The target is adenosylcobinamide kinase from Bacillaceae: MHFVTGGAFNGKSAWVKAYYHMEAEAVGNWFSGYRGDALPEDLHSAAGVIVVLEGIEQWVKELLMEHDPKSAQDMWHAALEKWLQWERGQQGRVVCLIGSDITKGIVPASEEERELRDTAGRVFQDTAAVCERVDLIWYGIGQQLK

The starting binder is a nanobody, numbered sequentially along its chain: EVQLVESGGGVVQPGGSLRLSCAASGFTISKYFVYWYRQAAGIERELIASIASFGMKYYVDSVKGRFTISRDNSENTMYLQMNSLRAEDTGLYYCAKRQRGPGESFRAARRNKYWGQGTLVTVSS

Folding the sequences together gives this model.
């Protein structure tokens, strides 16, 4: 899998579109937590061989509204395993995960905001560990970290 | 008005299968987290499975690999497929939906739910 991260408004989605030669967010292979898109469970109904999952920090926030941090991380780990299985099931398949790094800056005052920050940080570490490729996007410029 | 109606409970032998249904009205099932809980006699309700508004699933360890949560958005219905049933799976099965208020904390959100009336599952020889 391919993980693309960086700060908000650093051009992560545009970079991914350019990298994979995608003209626009295509129906059935680009899913966004910011739009409230349903995350496909196993990607077998995906419309192509490249699937983009954007806004993973938004899905982490929604998990924490309903589950404790441990359960939320367990749910994320289970999803990563299913997406890996889909990717390995056919040559040329790629799952690309896009997340805004919310762990930088001042530690939030509220306990709930800190819980989100800490959980998203753990989710990003787990995601980066599973992915074969990691890119950091800074002002539209990609830096390959892995 | 939010309503949840469970069905599909019954008597089944160990190793058998059942499919529970939860018909939802008063909300769009795909827009919310929805849950299956189980209550055995003399025990508090236990969360056993959930499906997020965006499709991610949760299972308690005792049912992983045996139970599958799903939903049909066109029928506004959630399902629980229960396979390899055991005696300890006997109980009342409830579906639930989160009751959300403005400015509600994560802790309050986790405990406040709308409930169905339950459907009885009995696993016995």
């Amino acid at each position: 899998m391919h993980f693309v991260t960086g700060g908000a408004f650093n051009g992560k989605s545009a970079w991914v579109k350019a990298y994979y030669h995608m003209e626009a967010e295509a129906v059935g292979n680009w899913f966004s937590g910011y739009r409230g898109d349903a995350l496909p469970e196993d990607l077998h109904s995906a419309a192509g061989v490249i699937v983009v999952l954007e806004g993973i920090e938004q899905w982490v926030k929604e998990l924490l509204m309903e589950h404790d941090p441990k359960s939320a991380q367990d749910m994320w780990h289970a999803a990563l395993e299913k997406w890996l299985q889909w990717e390995r099931g056919q040559q040329g398949r790629v799952v690309c995960l896009i997340g805004s790094d919310i762990t930088k800056g001042i530690v939030p005052a509220s306990e709930e905001e800190r819980e989100l920050r800490d959980t998203a940080g753990r989710v990003f570490q787990d995601t980066a560990a599973v992915c074969e490729r990691v890119d950091l996007i800074w002002y539209g410029i990609g830096q390959q970290l892995k | 008005e939010v309503q949840l109606v469970e069905s599909g409970g019954g008597v089944v032998q160990p190793g058998g299968s059942l499919r529970l249904s939860c018909a939802a009205s008063g909300f769009t099932i795909s827009k919310y987290f929805v849950y299956w809980y189980r209550q055995a006699a003399g025990i508090e309700r236990e969360l056993i499975a959930s499906i997020a508004s965006f499709g991610m699933k949760y299972y308690v360890d005792s049912v992983k690999g045996r139970f599958t949560i799903s939903r049909d958005n066109s029928e506004n219905t959630m399902y629980l497929q229960m396979n390899s049933l055991r005696a300890e799976d006997t109980g009342l099965y409830y579906c639930a939906k989160r009751q959300r208020g403005p400015g509600e904390s994560f802790r309050a959100a986790r405990r406040n739910k709308y409930w169905g009336q339950g459907t009885l599952v009995t696993v016995s020889s």

Nothing here was measured, and all structures and outcomes are computed predictions.

The first trial is K31Q, in the binder's CDR1. With it in place, predicted binding is weaker than for the starting design, which remains the template (the best design so far). Lys31 has no steady contact with the target, and with glutamine the binder has no reliable pose. The contacts don't explain the loss.

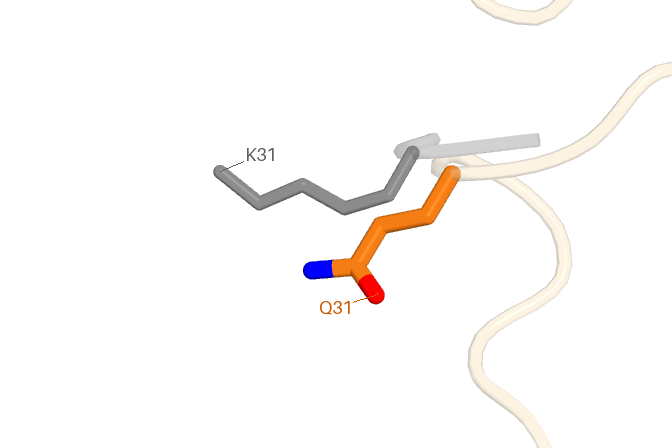
K31Q, with the old side chain gray and the new one orange; target residues, blue in close-ups, are too distant to appear here. The close-ups each come from a single predicted structure, whose polar contacts are dashed; the text follows the consensus of the predictions, so the two can differ.

If we introduce M56I in CDR2, we see far tighter predicted binding. Met56 lies against the target's Leu63, Trp76 and Trp83, whereas Ile56 meets the helical residues Met75, Ala78, Ala79 and Lys82, and the whole binder shifts. The target's Glu66 trades contacts with the binder's Phe33 and Tyr35 for a hydrogen bond from Tyr37 and packing from Leu47, both in the nanobody framework. The shorter, branched side chain may let the binder seat better against the helix. This design becomes the template.

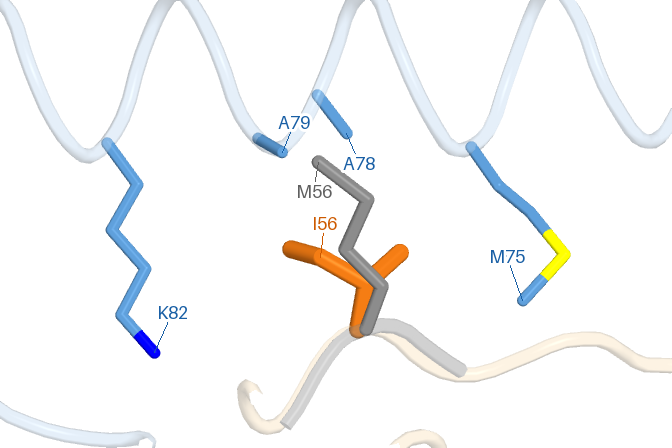
M56I beside target Met75, Ala78, Ala79 and Lys82, with the old binder laid onto the new pose.

As far as predicted binding goes, F54K in CDR2 is highly detrimental. Phe54 nestles against the target's Leu39, Leu63 and Ala79, while its backbone hydrogen-bonds to Leu39 and Lys82. With lysine, no dependable pose emerges, probably because a charge is poorly suited to this greasy patch.

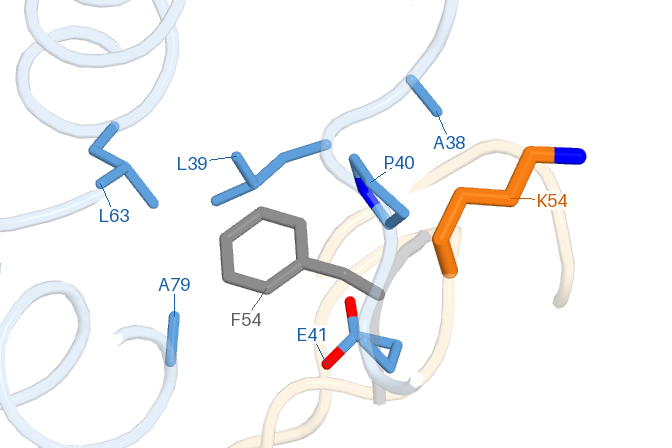
F54K among target Ala38, Leu39, Pro40, Glu41, Leu63 and Ala79.

The computed effect of A109W, in CDR3, is neutral. Ala109 touches the target's Met65, and tryptophan keeps that contact while also reaching Glu62. Meanwhile, the binder's Arg98 moves its salt bridge from target Glu62 to Glu66. There seems to be room for a large ring but little reward, so the template keeps alanine.

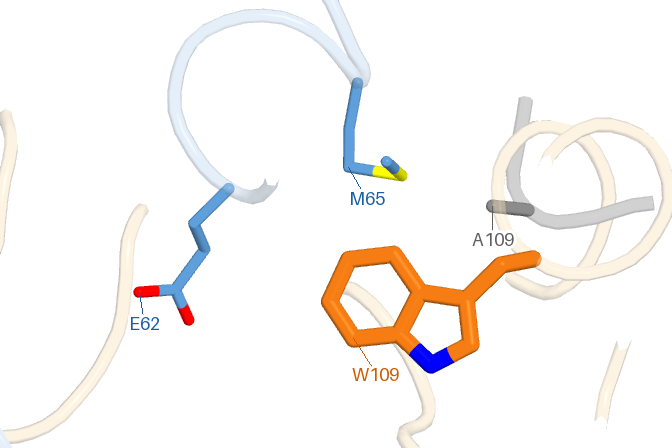
A109W next to target Glu62 and Met65.

For this binder, I56K is predicted to hinder binding severely. Ile56 rests on the target's Met75, Ala78, Ala79 and Lys82, but the lysine variant cannot be placed with confidence. A likely reason is that it brings a positive charge to a mostly nonpolar surface that already has a lysine at its edge.

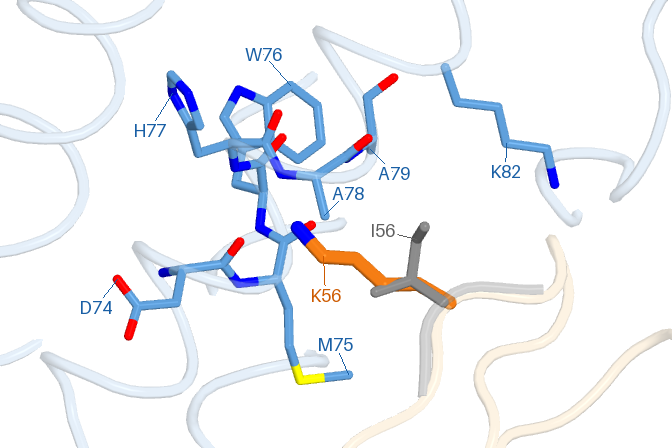
I56K laid onto the earlier design's pose, near target Met75, Ala78, Ala79 and Lys82.

Set against the template, the CDR2 mutation S53I underperforms by a wide margin in the prediction. Ser53 hydrogen-bonds to the backbone of a target loop at Leu39 and Glu41. Isoleucine instead contacts the target's Trp59, Leu63 and Trp76, and the binder's Phe54 loses its backbone bond to target Leu39. The new hydrophobic packing apparently cannot replace those hydrogen bonds.

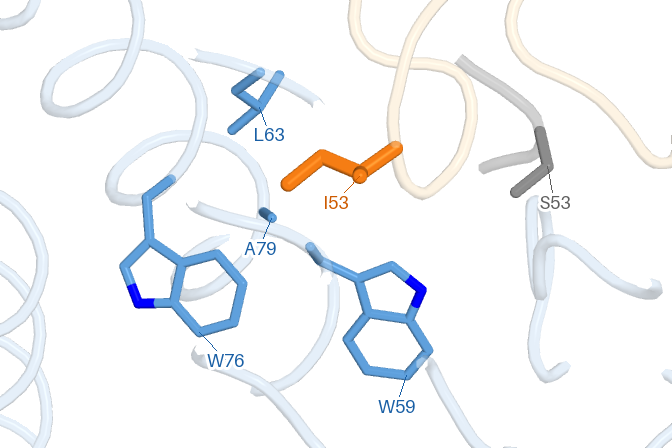
S53I with target Trp59, Leu63, Trp76 and Ala79, the old binder laid onto the new pose.

With F33H in place in CDR1, modelled binding is much weaker than for the template. Phe33 lies across the target's Glu62, Leu63 and His67, and the histidine variant finds no convincing pose. A smaller, more polar ring may cover this surface less well.

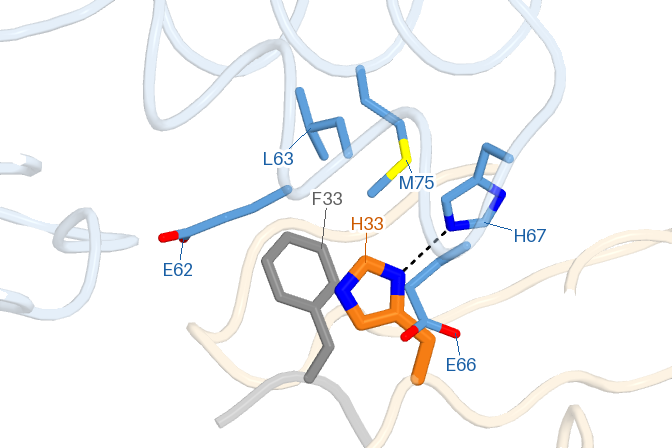
F33H facing target Glu62, Leu63, Glu66, His67 and Met75.

If we introduce F106Y in CDR3, we can expect much looser binding. Phe106 sits against the target's Lys61, Leu64 and Glu112. Tyrosine keeps Glu112 but exchanges the other two for Met65, and the binder's Lys31 loses touch with target Ala38. The added hydroxyl may make the ring too long or too polar for its former seat.

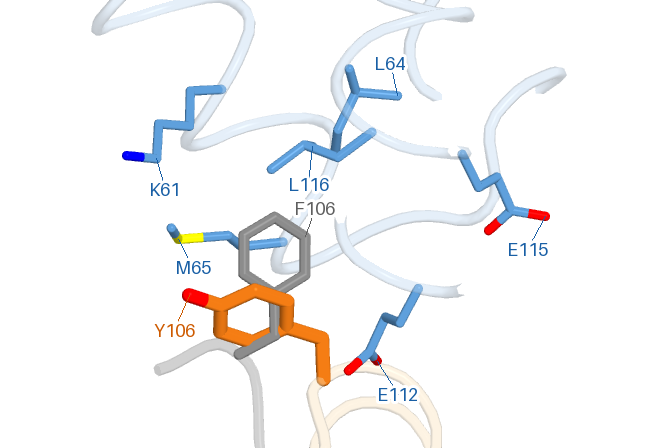
F106Y with nearby target residues including Lys61, Leu64, Met65 and Glu112.

As far as predicted binding goes, Y35F in CDR1 is neutral. Both rings lean on the target's Glu66. Tyr35 already lost its hydrogen bond to that residue when M56I shifted the pose, which may be why its hydroxyl is dispensable. The template keeps tyrosine.

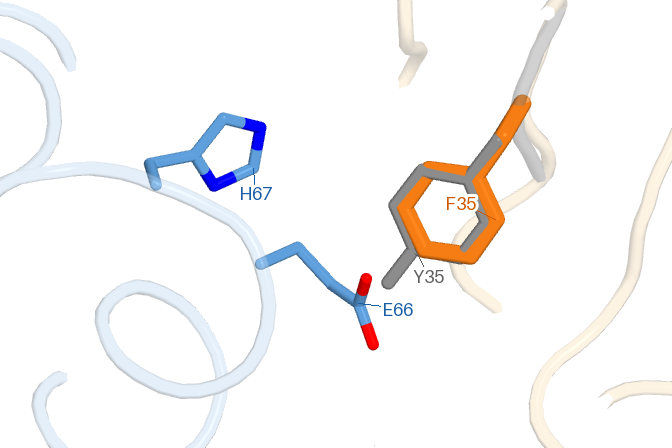
Y35F beside target Glu66 and His67.

The effect of I56F on computed binding is strongly negative. Where isoleucine fits against the target helix from Met75 to Lys82, phenylalanine leaves the pose uncertain. Taken with methionine and lysine, this suggests that position 56 needs a compact shape as well as a nonpolar surface.

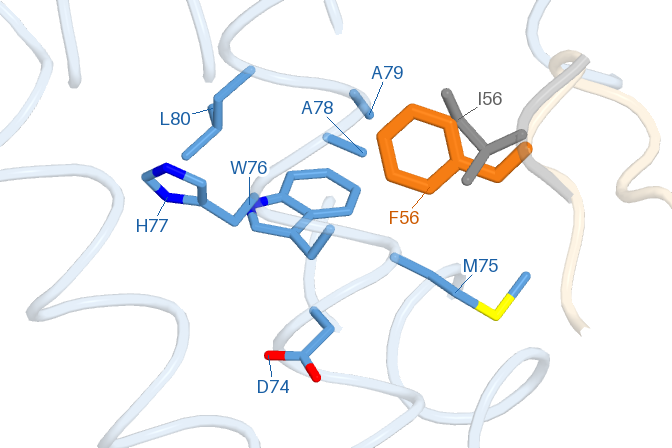
I56F laid onto the earlier design's pose, near target Met75, Trp76, Ala78 and Ala79.

For this binder, Y35R is expected to hinder binding greatly. Tyr35 rests against the target's Glu66, so arginine might seem to offer a salt bridge, yet no trustworthy pose results. Since phenylalanine is tolerated here, the aromatic ring probably matters more than a complementary charge.

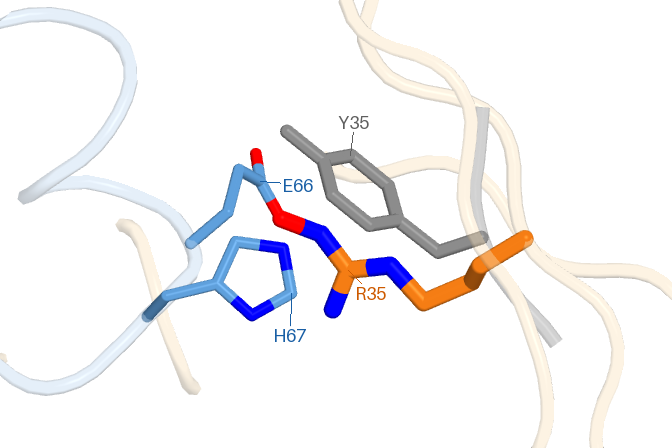
Y35R beside target Glu66 and His67.

Compared with the template, G55Y in CDR2 falls far short in predicted binding. Gly55 only grazes the target's Glu41 and Lys82, while tyrosine presses against Asp42 and Lys82. Some neighboring contacts form, but the binder's Ser53 loses its hydrogen bond to target Leu39, and the binder's Phe33 leaves target His67. Glycine may allow a loop shape that a bulky residue disturbs.

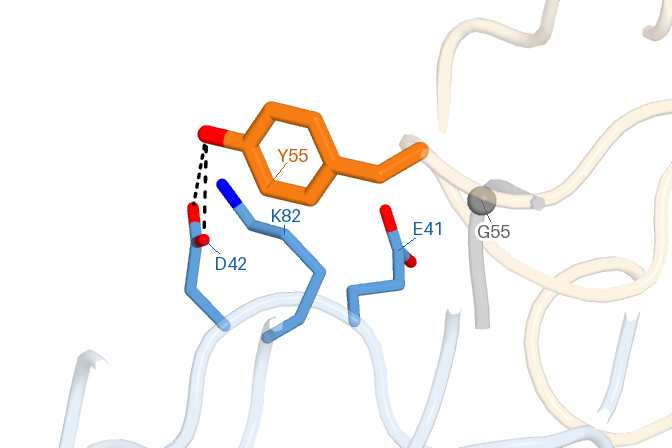
G55Y near target Glu41, Asp42 and Lys82.

With S53L in place, predicted binding is far weaker than for the template. Serine's hydrogen bonds to the target's Leu39 and Glu41 give way to leucine contacts with Trp59 and Trp76. As with isoleucine, the binder's Phe54 loses its backbone bond to target Leu39, again suggesting that the polar link to this loop is worth more than added grease.

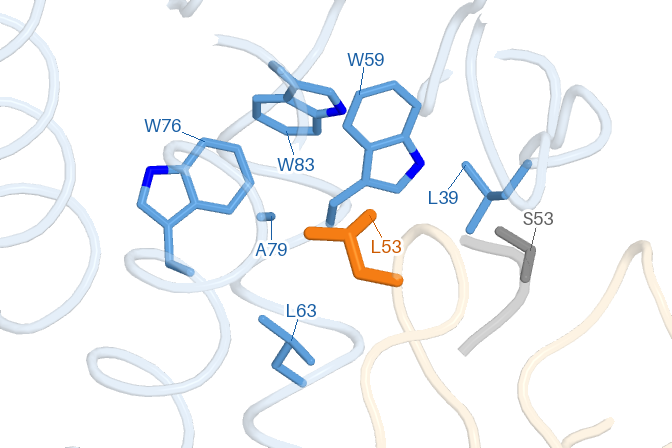
S53L with target residues including Leu39, Trp59 and Trp76, the old binder laid onto the new pose.

If we introduce F33Q, we see much looser modelled binding. The mutation removes the ring that covers the target's Glu62, Leu63 and His67, and the binder has no well-defined placement. Glutamine and histidine both point toward a need for a large nonpolar face here.

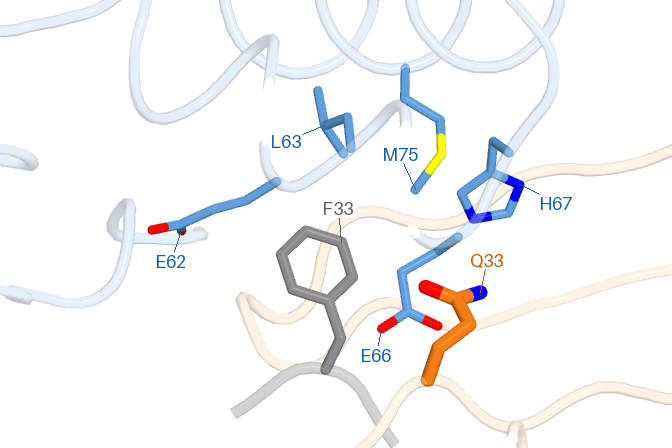
F33Q facing target Glu62, Leu63, Glu66, His67 and Met75.

As far as computed binding goes, G101K in CDR3 is very detrimental. Neither glycine nor lysine makes a lasting contact with the target, yet the pose shifts. The target's Glu66 leaves the binder's Tyr37 and Leu47 and regains its starting contacts with Phe33 and Tyr35. The effect looks indirect, perhaps acting through the shape of CDR3.

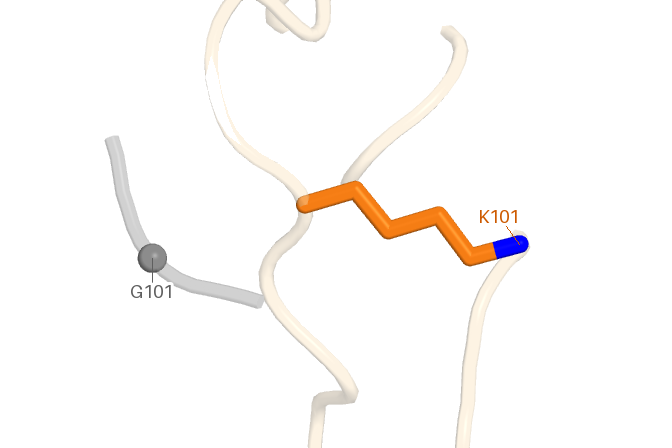
G101K, with the old binder laid onto the new pose and no target residue close enough to draw.

The effect of F106M on predicted binding is positive. Methionine keeps phenylalanine's contacts with the target's Lys61, Leu64 and Glu112, adds Met65 and Glu113, and makes a backbone hydrogen bond to Glu113. A flexible nonpolar chain plausibly follows this surface better than the rigid ring of phenylalanine or tyrosine. The mutation joins M56I in the template.

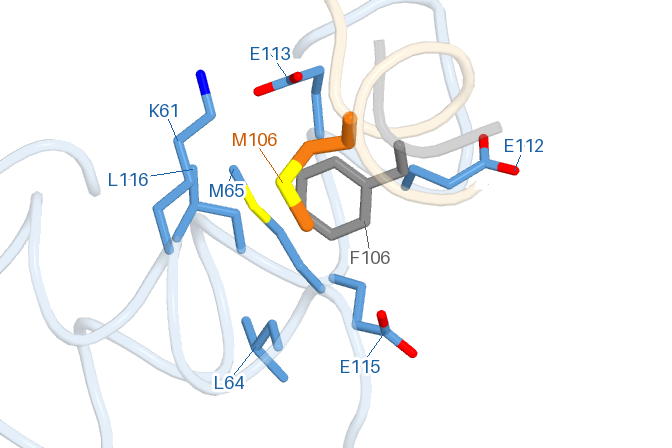
F106M with nearby target residues including Lys61, Leu64, Met65, Glu112 and Glu113.

For this updated binder, S53V is predicted to hinder binding badly. Serine's hydrogen bond to the backbone of target Leu39 disappears, and valine merely brushes the target's Ala38 and Glu62. The pose shifts, and the binder's Phe54 loses both its backbone bond to target Leu39 and its contact with Ala79. Even a small hydrophobic side chain seems unable to stand in for serine.

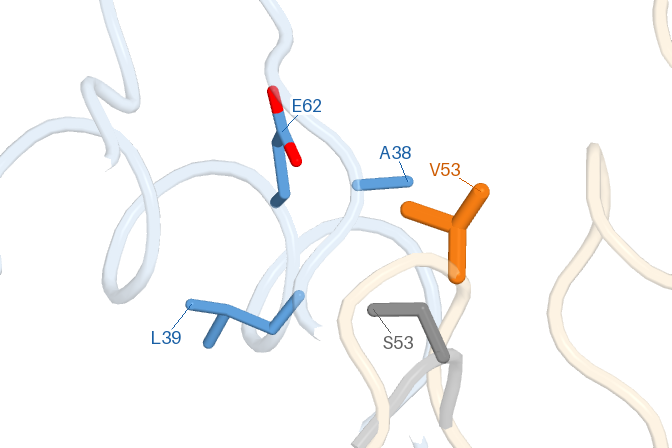
S53V near target Ala38, Leu39 and Glu62.

The best design overall carries M56I and F106M, has a confidently modelled interface, and is predicted to bind far better than the starting nanobody: EVQLVESGGGVVQPGGSLRLSCAASGFTISKYFVYWYRQAAGIERELIASIASFGIKYYVDSVKGRFTISRDNSENTMYLQMNSLRAEDTGLYYCAKRQRGPGESMRAARRNKYWGQGTLVTVSS

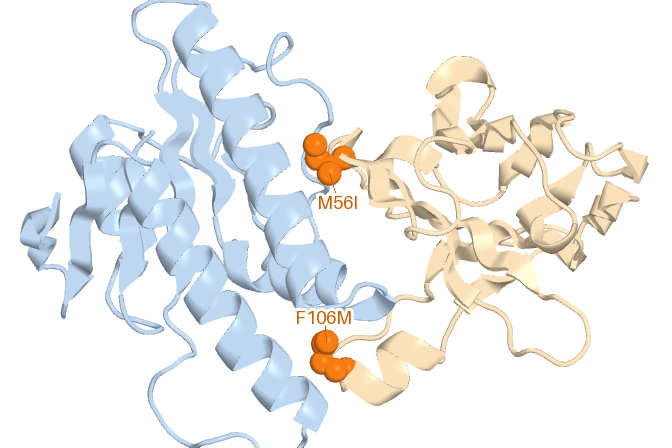
The whole final complex, with the target pale blue, the binder pale orange, and the side chains changed by M56I and F106M as orange spheres.

So what does this target want? The predictions favor hydrophobic side chains of well-matched shape: a compact, branched isoleucine at binder position 56 against the target's Met75, Ala78 and Ala79, and a flexible methionine at 106 between the target's Leu64 and Glu112 helices. They also favor keeping the binder's Phe33 and Phe54, an aromatic ring at 35, and Ser53, which along with the Phe54 backbone hydrogen-bonds to the target's Leu39. Around these, the best model has the binder's Tyr37 and Lys113 engaging target Glu66, and its Arg71 and Arg110 pairing with target Glu41 and Glu115, though no trial tests those positions.

The predictions argue against lysine at binder positions 54 or 56, arginine at 35, polar replacements at 33, phenylalanine at 56, tyrosine at 106 and hydrophobic residues at 53. Extra bulk at 109 earns nothing, and Lys31, Gly55 and Gly101 appear best left alone, even though they touch the target little or not at all.